An antibody Fv against a bacterial DUF4926 domain-containing protein

A histidine on one of the target's strands was the landmark of this site, with aromatic rings, a proline and an arginine from the starting antibody gathered around it. The target was a bacterial DUF4926 domain-containing protein, with this sequence: MRFELYTDVTLACDLPEHRLRRGDIVKLVEHHVAPDGTEGYSIEVFTALGSTLTVTTVPANALEALRQDEVLCARML

The starting Fv was: VH: QITLKESGPTLVKPTQTLTLTCTFSGFSLSTLDIGLSWIRQPPGKALEWLALIFFYWNNRNNPSLKSRLTVTKDTSKNQVVLTMTNMDPVDTATYYCARLWQPRYFDYWGQGTLVTVSS VL: DIQMTQSPSSLSTSVGDRVTITCRASQGIYKVLAWYQQKPGKAPKLLIYEASNLYSGVASRFSGSGSGTDFTFTISSLQPEDVATYFCQQSFGKLITFGQGTKLEIK

A model of the two together, with the target as the first chain:
């Protein structure tokens, strides 16, 4: 399992159908594996005040770990 | 319009194999975040989850039913098939097909089909 | 495995009354809980997801709250068409499990 469930990571690509962009913070809520071993995660995305914006599923390569030298920012939808 | 419909026999004898087909329309299984589920409800009792079926991800079966369950899919026909071996009277239930959404919750359900297992 | 315990098992109350049903998980499930309505002879209908979010097309008199292990489902003003069995469902664990249900009747 590449990422730990119920931790935060960033999107590595845009998901315009969900109004999400590369760099958005997402929480990993479920792990999936395909027959060929490809991993995916269901992600929960929150508004700044903590309500759920959306839950969707992406391949693991659409995700990137948070880094020590990153600072969280707010963006308007 | 999203629909799901269960079809198959309504009466089976103990030890026989049950085969149920779910035919769905109005959505695609080919996305990463939609699945199907088989769920059953014995008369007057709680719902019991049987299986999750995905297009891309590995399926998941309820471990209490392990080797008795097989789920297969035919996305060209919009069908998912449940096969359950060695039926017993305790397996008498209404069997539902449901859409798994946000792969956590079941937002659309078929009408269900009552399967009675009796001699 | 995560067991869901609902309370009460049945409830009889009057039109216009506030209805409260509780669901308790045997371990923490964050907010990974839904509430369903099931009328006799019909399939369940999703009302509330992620503990507190109203599903599309569901009347605003239905609501949910809670996180962790203790969850509450509320009908703010009971209507005649709300006679049904209500049950919770968790998807946090590997095994999806449902509560046994609460049968709601009008006296």
């Amino acid at each position: 399992m590449r990422f730990e469930l119920y931790t935060d990571v960033t999107l590595a690509c845009d998901l315009p159908e969900h109004r999400l962009r590369r760099g958005d913070i997402v929480k990993l809520v479920e792990h999936h594996v395909a027959p060929d071993g490809t991993e995916g995660y269901s992600i929960e995305v929150f508004t700044a005040l903590g309500s759920t914006l959306t839950v969707t599923t992406v391949p693991a390569n659409a995700l990137e770990a948070l880094r020590q030298d990153e600072v969280l920012c707010a963006r308007m939808l | 319009q999203i629909t799901l419909k269960e079809s198959g026999p309504t009466l089976v004898k103990p030890t026989q194999t049950l085969t149920l087909t779910c035919t769905f329309s109005g959505f695609s299984l080919s996305t990463l975040d939609i699945g199907l589920s088989w769920i059953r409800q014995p008369p007057g009792k709680a719902l019991e989850w049987l299986a999750l079926i995905f297009f891309y991800w590995n399926n998941r079966n309820n471990p209490s039913l392990k080797s008795r369950l097989t789920v297969t899919k035919d996305t060209s026909k919009n069908q998912v098939v449940l096969t359950m071996t060695n039926m017993d009277p305790v397996d008498t239930a209404t069997y539902y097909c449901a859409r798994l959404w946000q792969p956590r919750y079941f937002d659309y359900w078929g009408q269900g089909t009552l399967v009675t297992v009796s001699s | 495995d995560i067991q869901m315990t609902q309370s009460p098992s049945s409830l009889s109350t009057s039109v216009g009354d506030r209805v409260t049903i509780t669901c308790r998980a045997s371990q923490g499930i964050y907010k990974v809980l839904a509430w369903y309505q099931q009328k006799p002879g019909k399939a369940p209908k999703l009302l509330i997801y992620e503990a507190s979010n109203l599903y599309s097309g569901v009347a605003s008199r239905f609501s949910g709250s809670g996180s962790g292990t203790d969850f509450t489902f509320t009908i703010s003003s009971l209507q005649p068409e709300d006679v049904a069995t209500y049950f919770c469902q968790q998807s946090f664990g590997k095994l999806i499990t449902f509560g046994q249900g609460t049968k709601l009747e009008i006296k």

All structures and binding effects here were predicted computationally, and none was measured at the bench. Antibody residues carry H: or L: for the heavy or light chain and are numbered sequentially along each, while target residues have no prefix.

The first variant combined H:L32T and H:W57L. H:Leu32 had rested on Thr57, Val58 and Pro59, while H:Trp57 had covered His32, Val33, Ala34, Glu39, Gly40 and Thr57. The predicted consequence for complex formation was a large loss, so the starting Fv remained the working design. No reliable pose emerged. Leucine probably could not fill the space of the broad indole, although the two mutations were not separated.

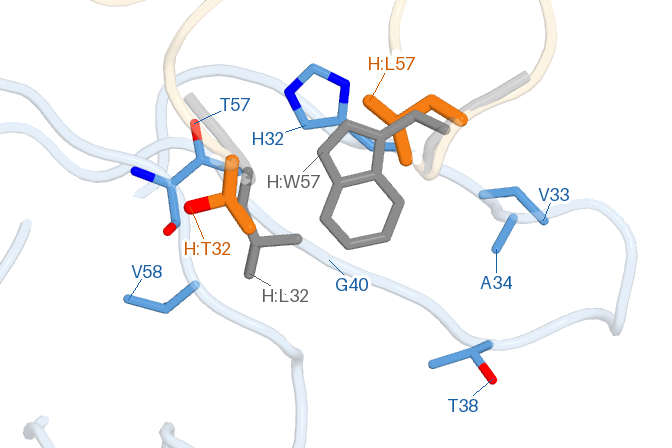
H:W57L and H:L32T on the earlier pose, with old side chains gray, new ones orange, and target residues including His32, Ala34 and Thr57 blue. These views use one predicted model apiece and draw its polar contacts as dashes; the description keeps to bonds found in a majority of the models.

Next came H:G35A with L:Y30R. The glycine had made no steady target contact, and the tyrosine had leaned on Tyr6. The pair helped predicted binding and was carried forward. H:Ala35 stayed off the target, but L:Arg30 formed a salt bridge with Glu44 and lay against Phe46, while L:Glu50 gained a hydrogen bond to Thr52. A positive charge plausibly suited a spot where Glu44 and L:Glu50 sat close together, though an indirect contribution from the alanine remained possible.

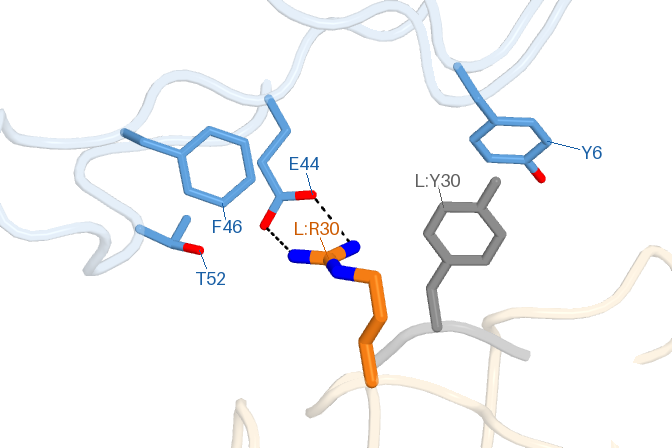
L:Y30R with target Tyr6, Glu44, Phe46 and Thr52.

H:D33N and H:R104E replaced an aspartate that hydrogen-bonded to Thr56 and touched Thr57, and an arginine that paired with Glu44 and touched Val55. Predicted affinity was far lower than the working design's. H:Asn33 kept the hydrogen bond, but H:Glu104 only grazed Val29. Reversing the charge near Glu44 seemed the likelier cause.

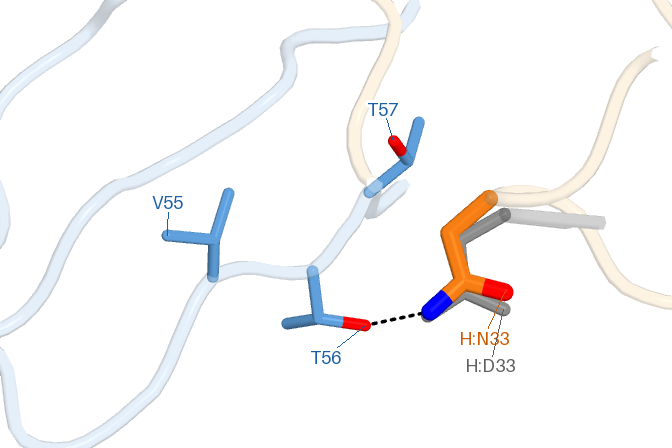
H:D33N with target Val55, Thr56 and Thr57.

H:L32S was then paired with H:N58F. The leucine had contacted Thr57 and Pro59, and the asparagine had lain along Val33 and Ala34, hydrogen-bonding to the Val33 backbone. Given these mutations, the antibody was expected to bind far worse. It could not be placed with confidence, so there were no new contacts to explain the loss.

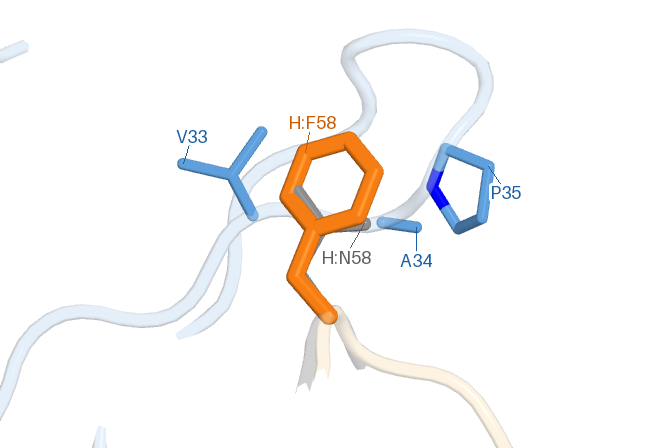
H:N58F on the earlier pose, beside target Val33, Ala34 and Pro35.

H:Y56M, H:N58Y and H:R60E all fell in CDR-H2. H:Tyr56 had touched Ala34, H:Asn58 had held the Val33 backbone, and H:Arg60 had paired with Glu30 while hydrogen-bonding to His32 and the His31 backbone. The computed effect on complex formation was a large loss. Again there was no dependable pose. A glutamate facing Glu30 would be repelled, which may have been part of the trouble.

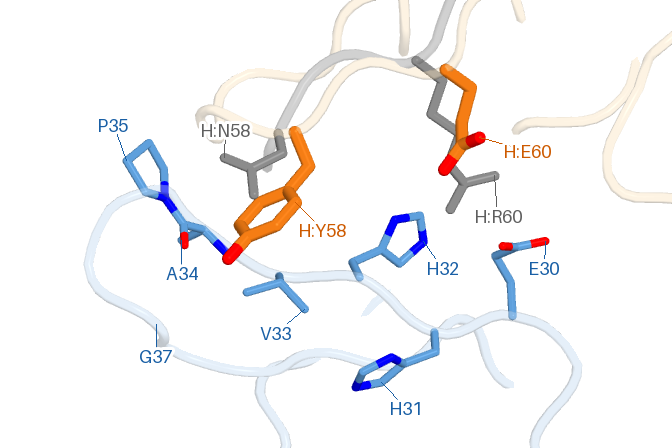
H:N58Y and H:R60E on the earlier pose, along target Glu30 through Pro35.

Another variant, H:N58Y with H:R60Y, changed the same partners of Val33 and Glu30. It hurt predicted binding. H:Tyr58 retained the main-chain hydrogen bond to Val33 and reached Pro35, while H:Tyr60 still bonded to His31 and His32 but offered Glu30 no charge. Since a ring could be accommodated at H:58, the missing salt bridge was a reasonable suspect.

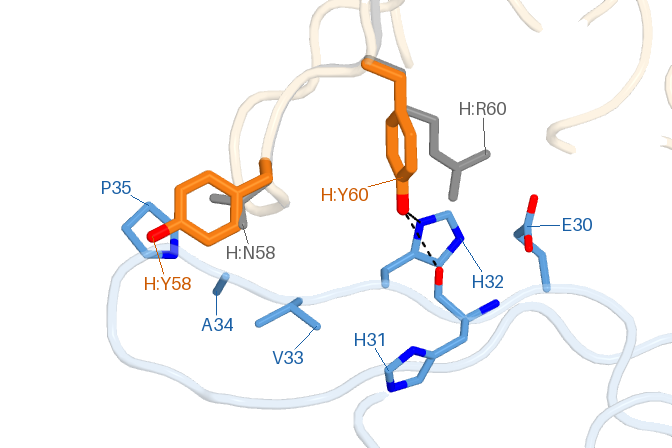
H:N58Y and H:R60Y with target Glu30, His31, His32, Val33 and Pro35.

H:T31R and L:N53K altered two residues that had no steady hold on the target. Modelled affinity was higher, and this became the working design. H:Arg31 still made no lasting contact, whereas L:Lys53 reached the backbone of Thr52, and the close approach of L:Glu50 to Glu44 disappeared. Either the new hydrogen bond or extra positive charge near an acidic surface could have helped.

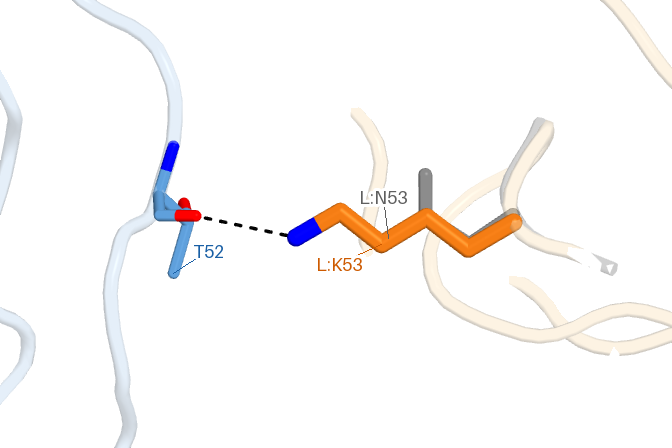
L:N53K beside target Thr52.

H:D33F and H:R60H replaced the aspartate on Thr56 and Thr57 and the arginine paired with Glu30. With these, the antibody was predicted to bind far worse. H:Phe33 only brushed the threonines, and H:His60 touched Glu30 without a salt bridge. Trading polar interactions for loose packing probably accounted for the drop.

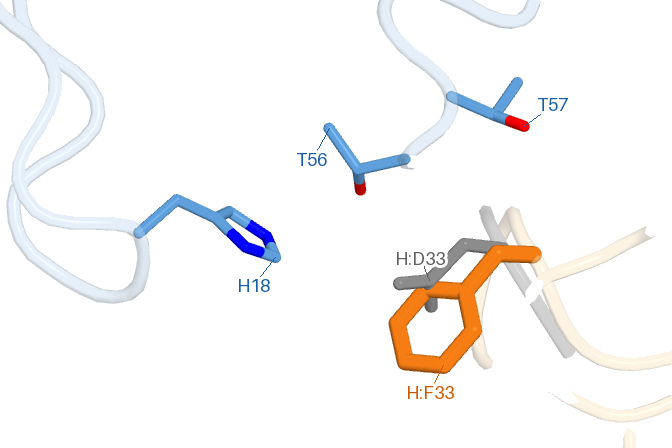
H:D33F with target His18, Thr56 and Thr57.

H:L32H and H:N58M changed the leucine lying across Thr57, Val58 and Pro59 and the asparagine bonded to Val33. For complex formation, the prediction was a large loss. H:His32 no longer reached Val58, and H:Met58 kept the main-chain bond but lacked the side-chain one. L:Glu50 also moved back toward Glu44. These modest shifts did not clearly explain so large an effect.

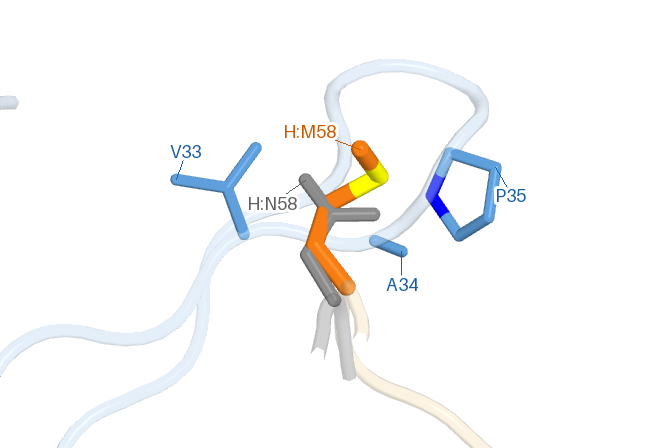
H:N58M with target Val33, Ala34 and Pro35.

Then came H:L32S with H:F54Q, changing that same leucine and the phenylalanine set against His32. The combination badly hurt modelled binding. The antibody adopted a different pose, in which neither new residue held a steady contact. Losing the aromatic ring beside His32 may have unsettled the interface, though its effect was not isolated.

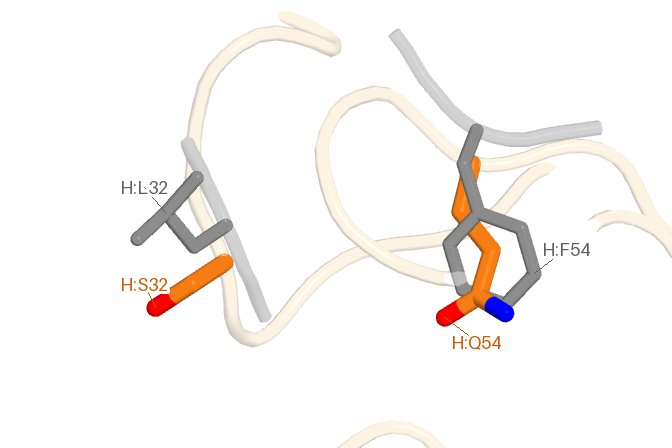
H:L32S and H:F54Q, with the old binder laid onto the new pose.

H:D33Q and H:R60Y again replaced the hydrogen-bonding partner of Thr56 and the ionic partner of Glu30. Computed affinity fell far below that of the working design. The glutamine scarcely met Thr56 and Thr57, and the tyrosine made no stable contact. This suggested that polarity alone was insufficient, and that reach and charge mattered too.

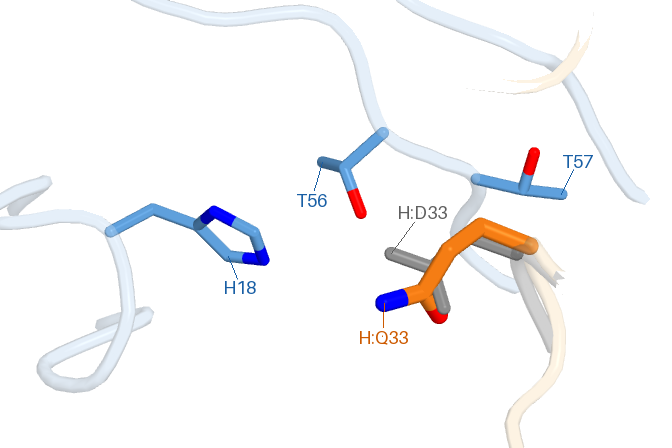
H:D33Q with target His18, Thr56 and Thr57.

H:L32V and L:E50K shortened the leucine on Thr57 through Pro59 and reversed the charge of the glutamate bonded to Thr52. So altered, the antibody was expected to bind far worse. H:Val32 touched only Thr57. L:Lys50 kept a hydrogen bond to Thr52 and paired with Glu44, but H:Arg104 and L:Arg30 both lost their salt bridges to it. The lysine apparently displaced the existing partners of that carboxylate.

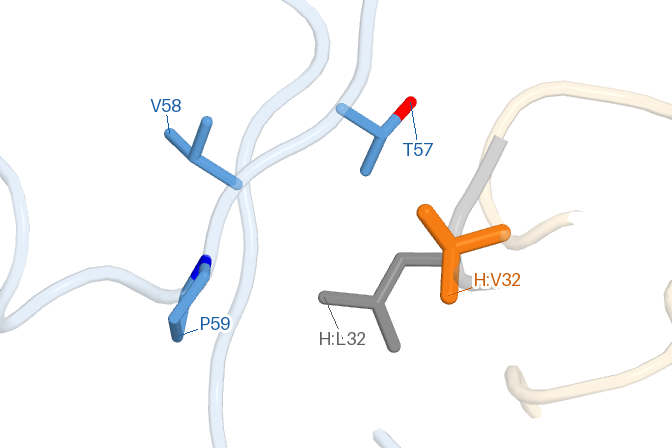
H:L32V with target Thr57, Val58 and Pro59.

L:R30Y and L:K53N restored the original light chain, replacing the arginine on Glu44 and the lysine on the Thr52 backbone. The predicted result was a loss in complex formation. Neither restored residue held the target steadily, and L:Glu50 gave up its hydrogen bond to Thr52 and sat near Glu44 again. That supported a role for positive charge here, without separating the two positions.

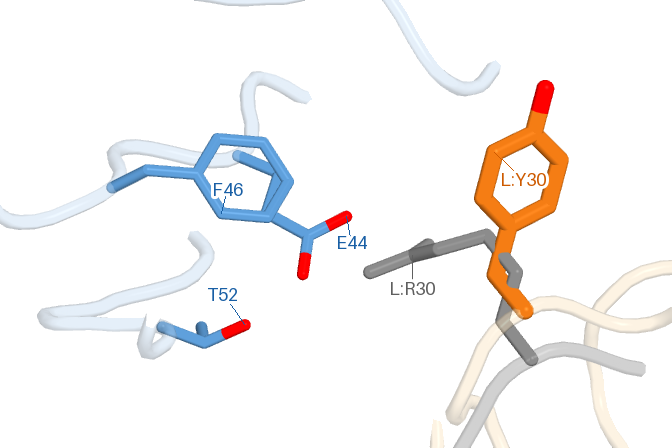
L:R30Y with target Glu44, Phe46 and Thr52.

H:D33L, H:W57S and H:R104V changed one residue in each heavy-chain CDR: the aspartate bonded to Thr56, the tryptophan spread over His32 and its neighbours, and the arginine paired with Glu44. Together they severely hurt predicted binding. The pose changed, with H:Leu33 lying along Val55 through Thr57, H:Ser57 hydrogen-bonding to Glu30 and the His31 backbone, and H:Val104 hardly reaching Glu44. Removing the indole and two polar anchors at once probably left too little to hold the earlier orientation.

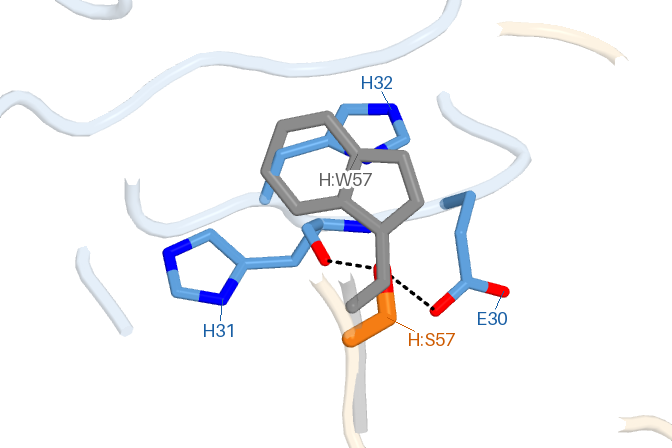
H:W57S with target Glu30, His31 and His32, the old binder laid onto the new pose.

H:R31T with L:R30Y reverted one arginine that had no steady contact and another that paired with Glu44. Modelled affinity was lower than the working design's. H:Thr31 stayed clear of the target, L:Tyr30 returned to Tyr6, and L:Glu50 again approached Glu44. The mutation shared by both reversion variants pointed toward L:Arg30 as useful, although it was never changed alone.

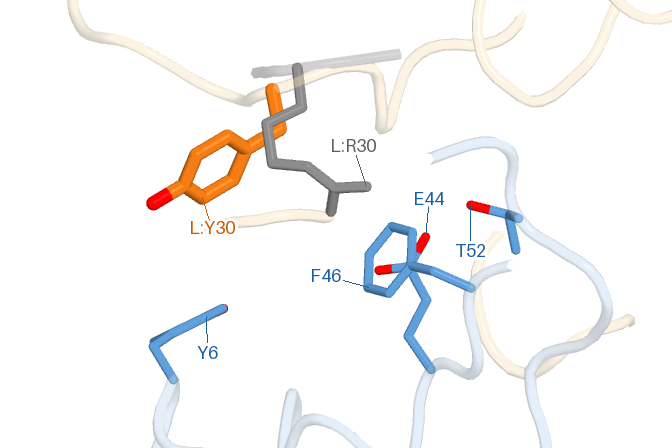
L:R30Y with target Tyr6, Glu44, Phe46 and Thr52.

H:L32T, H:F54D and H:N58L replaced the leucine on Thr57 through Pro59, the phenylalanine against His32 and the asparagine bonded to Val33. With these mutations, the antibody was predicted to bind far worse. It settled into another pose, where H:Thr32 and H:Asp54 had no lasting contact and H:Leu58 rested on Glu30 and His32 without the main-chain bond to Val33. Both variants with a polar residue at H:54 had shifted pose, which suggested that the ring helped to seat the antibody.

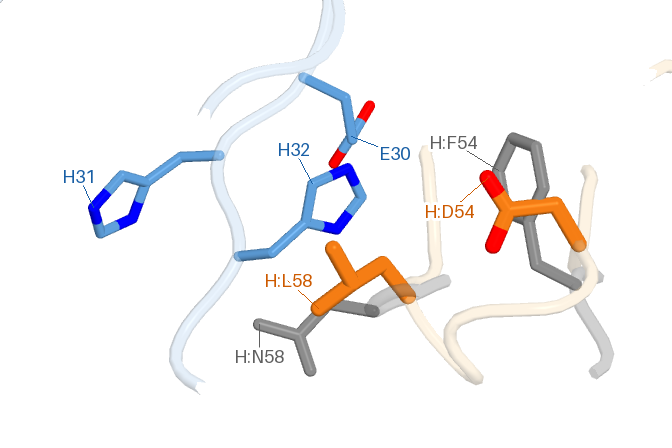
H:N58L and H:F54D with target Glu30, His31 and His32, the old binder laid onto the new pose.

H:L32S and H:N58F were then combined with H:P103L. The leucine had lain on Thr57 through Pro59, the asparagine had bonded to Val33, and the proline had touched Val55. The predicted consequence for complex formation was a gain, and this became the working design. H:Ser32 hydrogen-bonded to His18 and Thr56, and its backbone bonded to Thr56 and Thr57. H:Phe58 kept the main-chain bond to Val33 while covering Val33 through Pro35, and H:Leu103 stretched along Val55 through Thr57. Nearby, H:Trp57 gained a hydrogen bond to Thr57, and H:Asp33 gave up its side-chain bond to Thr56 and leaned on His18. The serine and phenylalanine had fared badly as a pair, so the added packing of H:Leu103 may have let them settle. That earlier variant also lacked H:Arg31 and L:Lys53, however, so the leucine's part was not isolated.

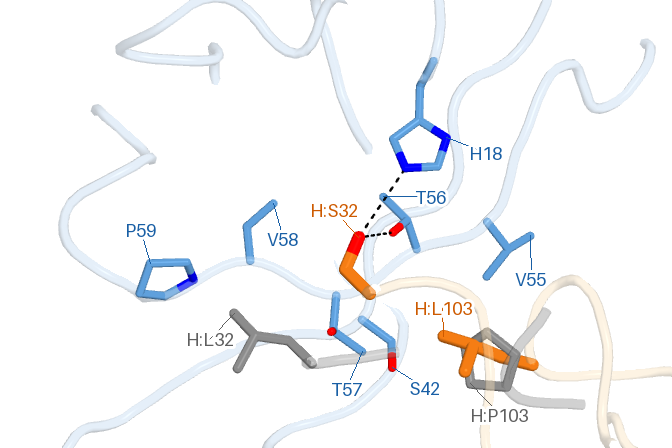
H:L32S and H:P103L with target His18, Ser42 and Val55 through Pro59.

This last variant was the best overall, with a confidently modelled interface and far better predicted binding than the starting Fv. It carried H:T31R, H:L32S, H:G35A, H:N58F, H:P103L, L:Y30R and L:N53K, and its sequence was: VH: QITLKESGPTLVKPTQTLTLTCTFSGFSLSRSDIALSWIRQPPGKALEWLALIFFYWFNRNNPSLKSRLTVTKDTSKNQVVLTMTNMDPVDTATYYCARLWQLRYFDYWGQGTLVTVSS VL: DIQMTQSPSSLSTSVGDRVTITCRASQGIRKVLAWYQQKPGKAPKLLIYEASKLYSGVASRFSGSGSGTDFTFTISSLQPEDVATYFCQQSFGKLITFGQGTKLEIK

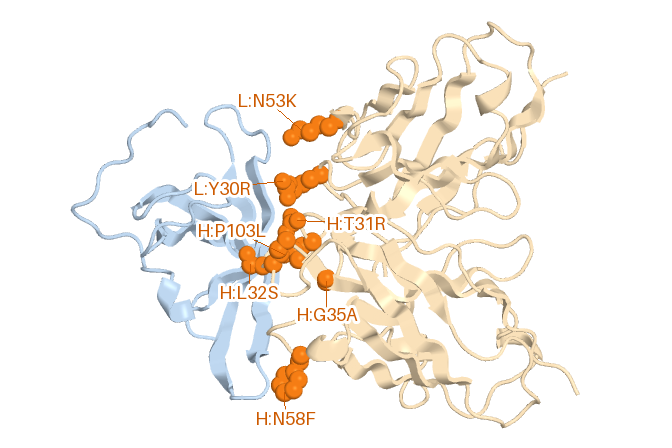
The whole final complex, with the target pale blue, the binder pale orange, and side chains that differ from the start as orange spheres.

The predictions favored an aromatic centre flanked by positive charge. H:Phe54 and H:Trp57 packed around His32, H:Arg60 paired with Glu30, H:Arg104 and L:Arg30 shared Glu44, and L:Lys53 hydrogen-bonded to Ser51 and Thr52. Along Val55 through Thr57, the preferred arrangement was a small hydrogen-bonding serine at H:32, aspartate at H:33 and an aliphatic leucine at H:103. At H:58, both asparagine and phenylalanine could keep the main-chain bond to Val33. The predictions disfavored variants that removed or reversed the charges facing Glu30 and Glu44, replaced the central rings, or crowded Glu44 with a lysine at L:50. They also disfavored replacing H:Leu32 in every combination but the last, so H:Ser32, H:Phe58 and H:Leu103 were best regarded as a set.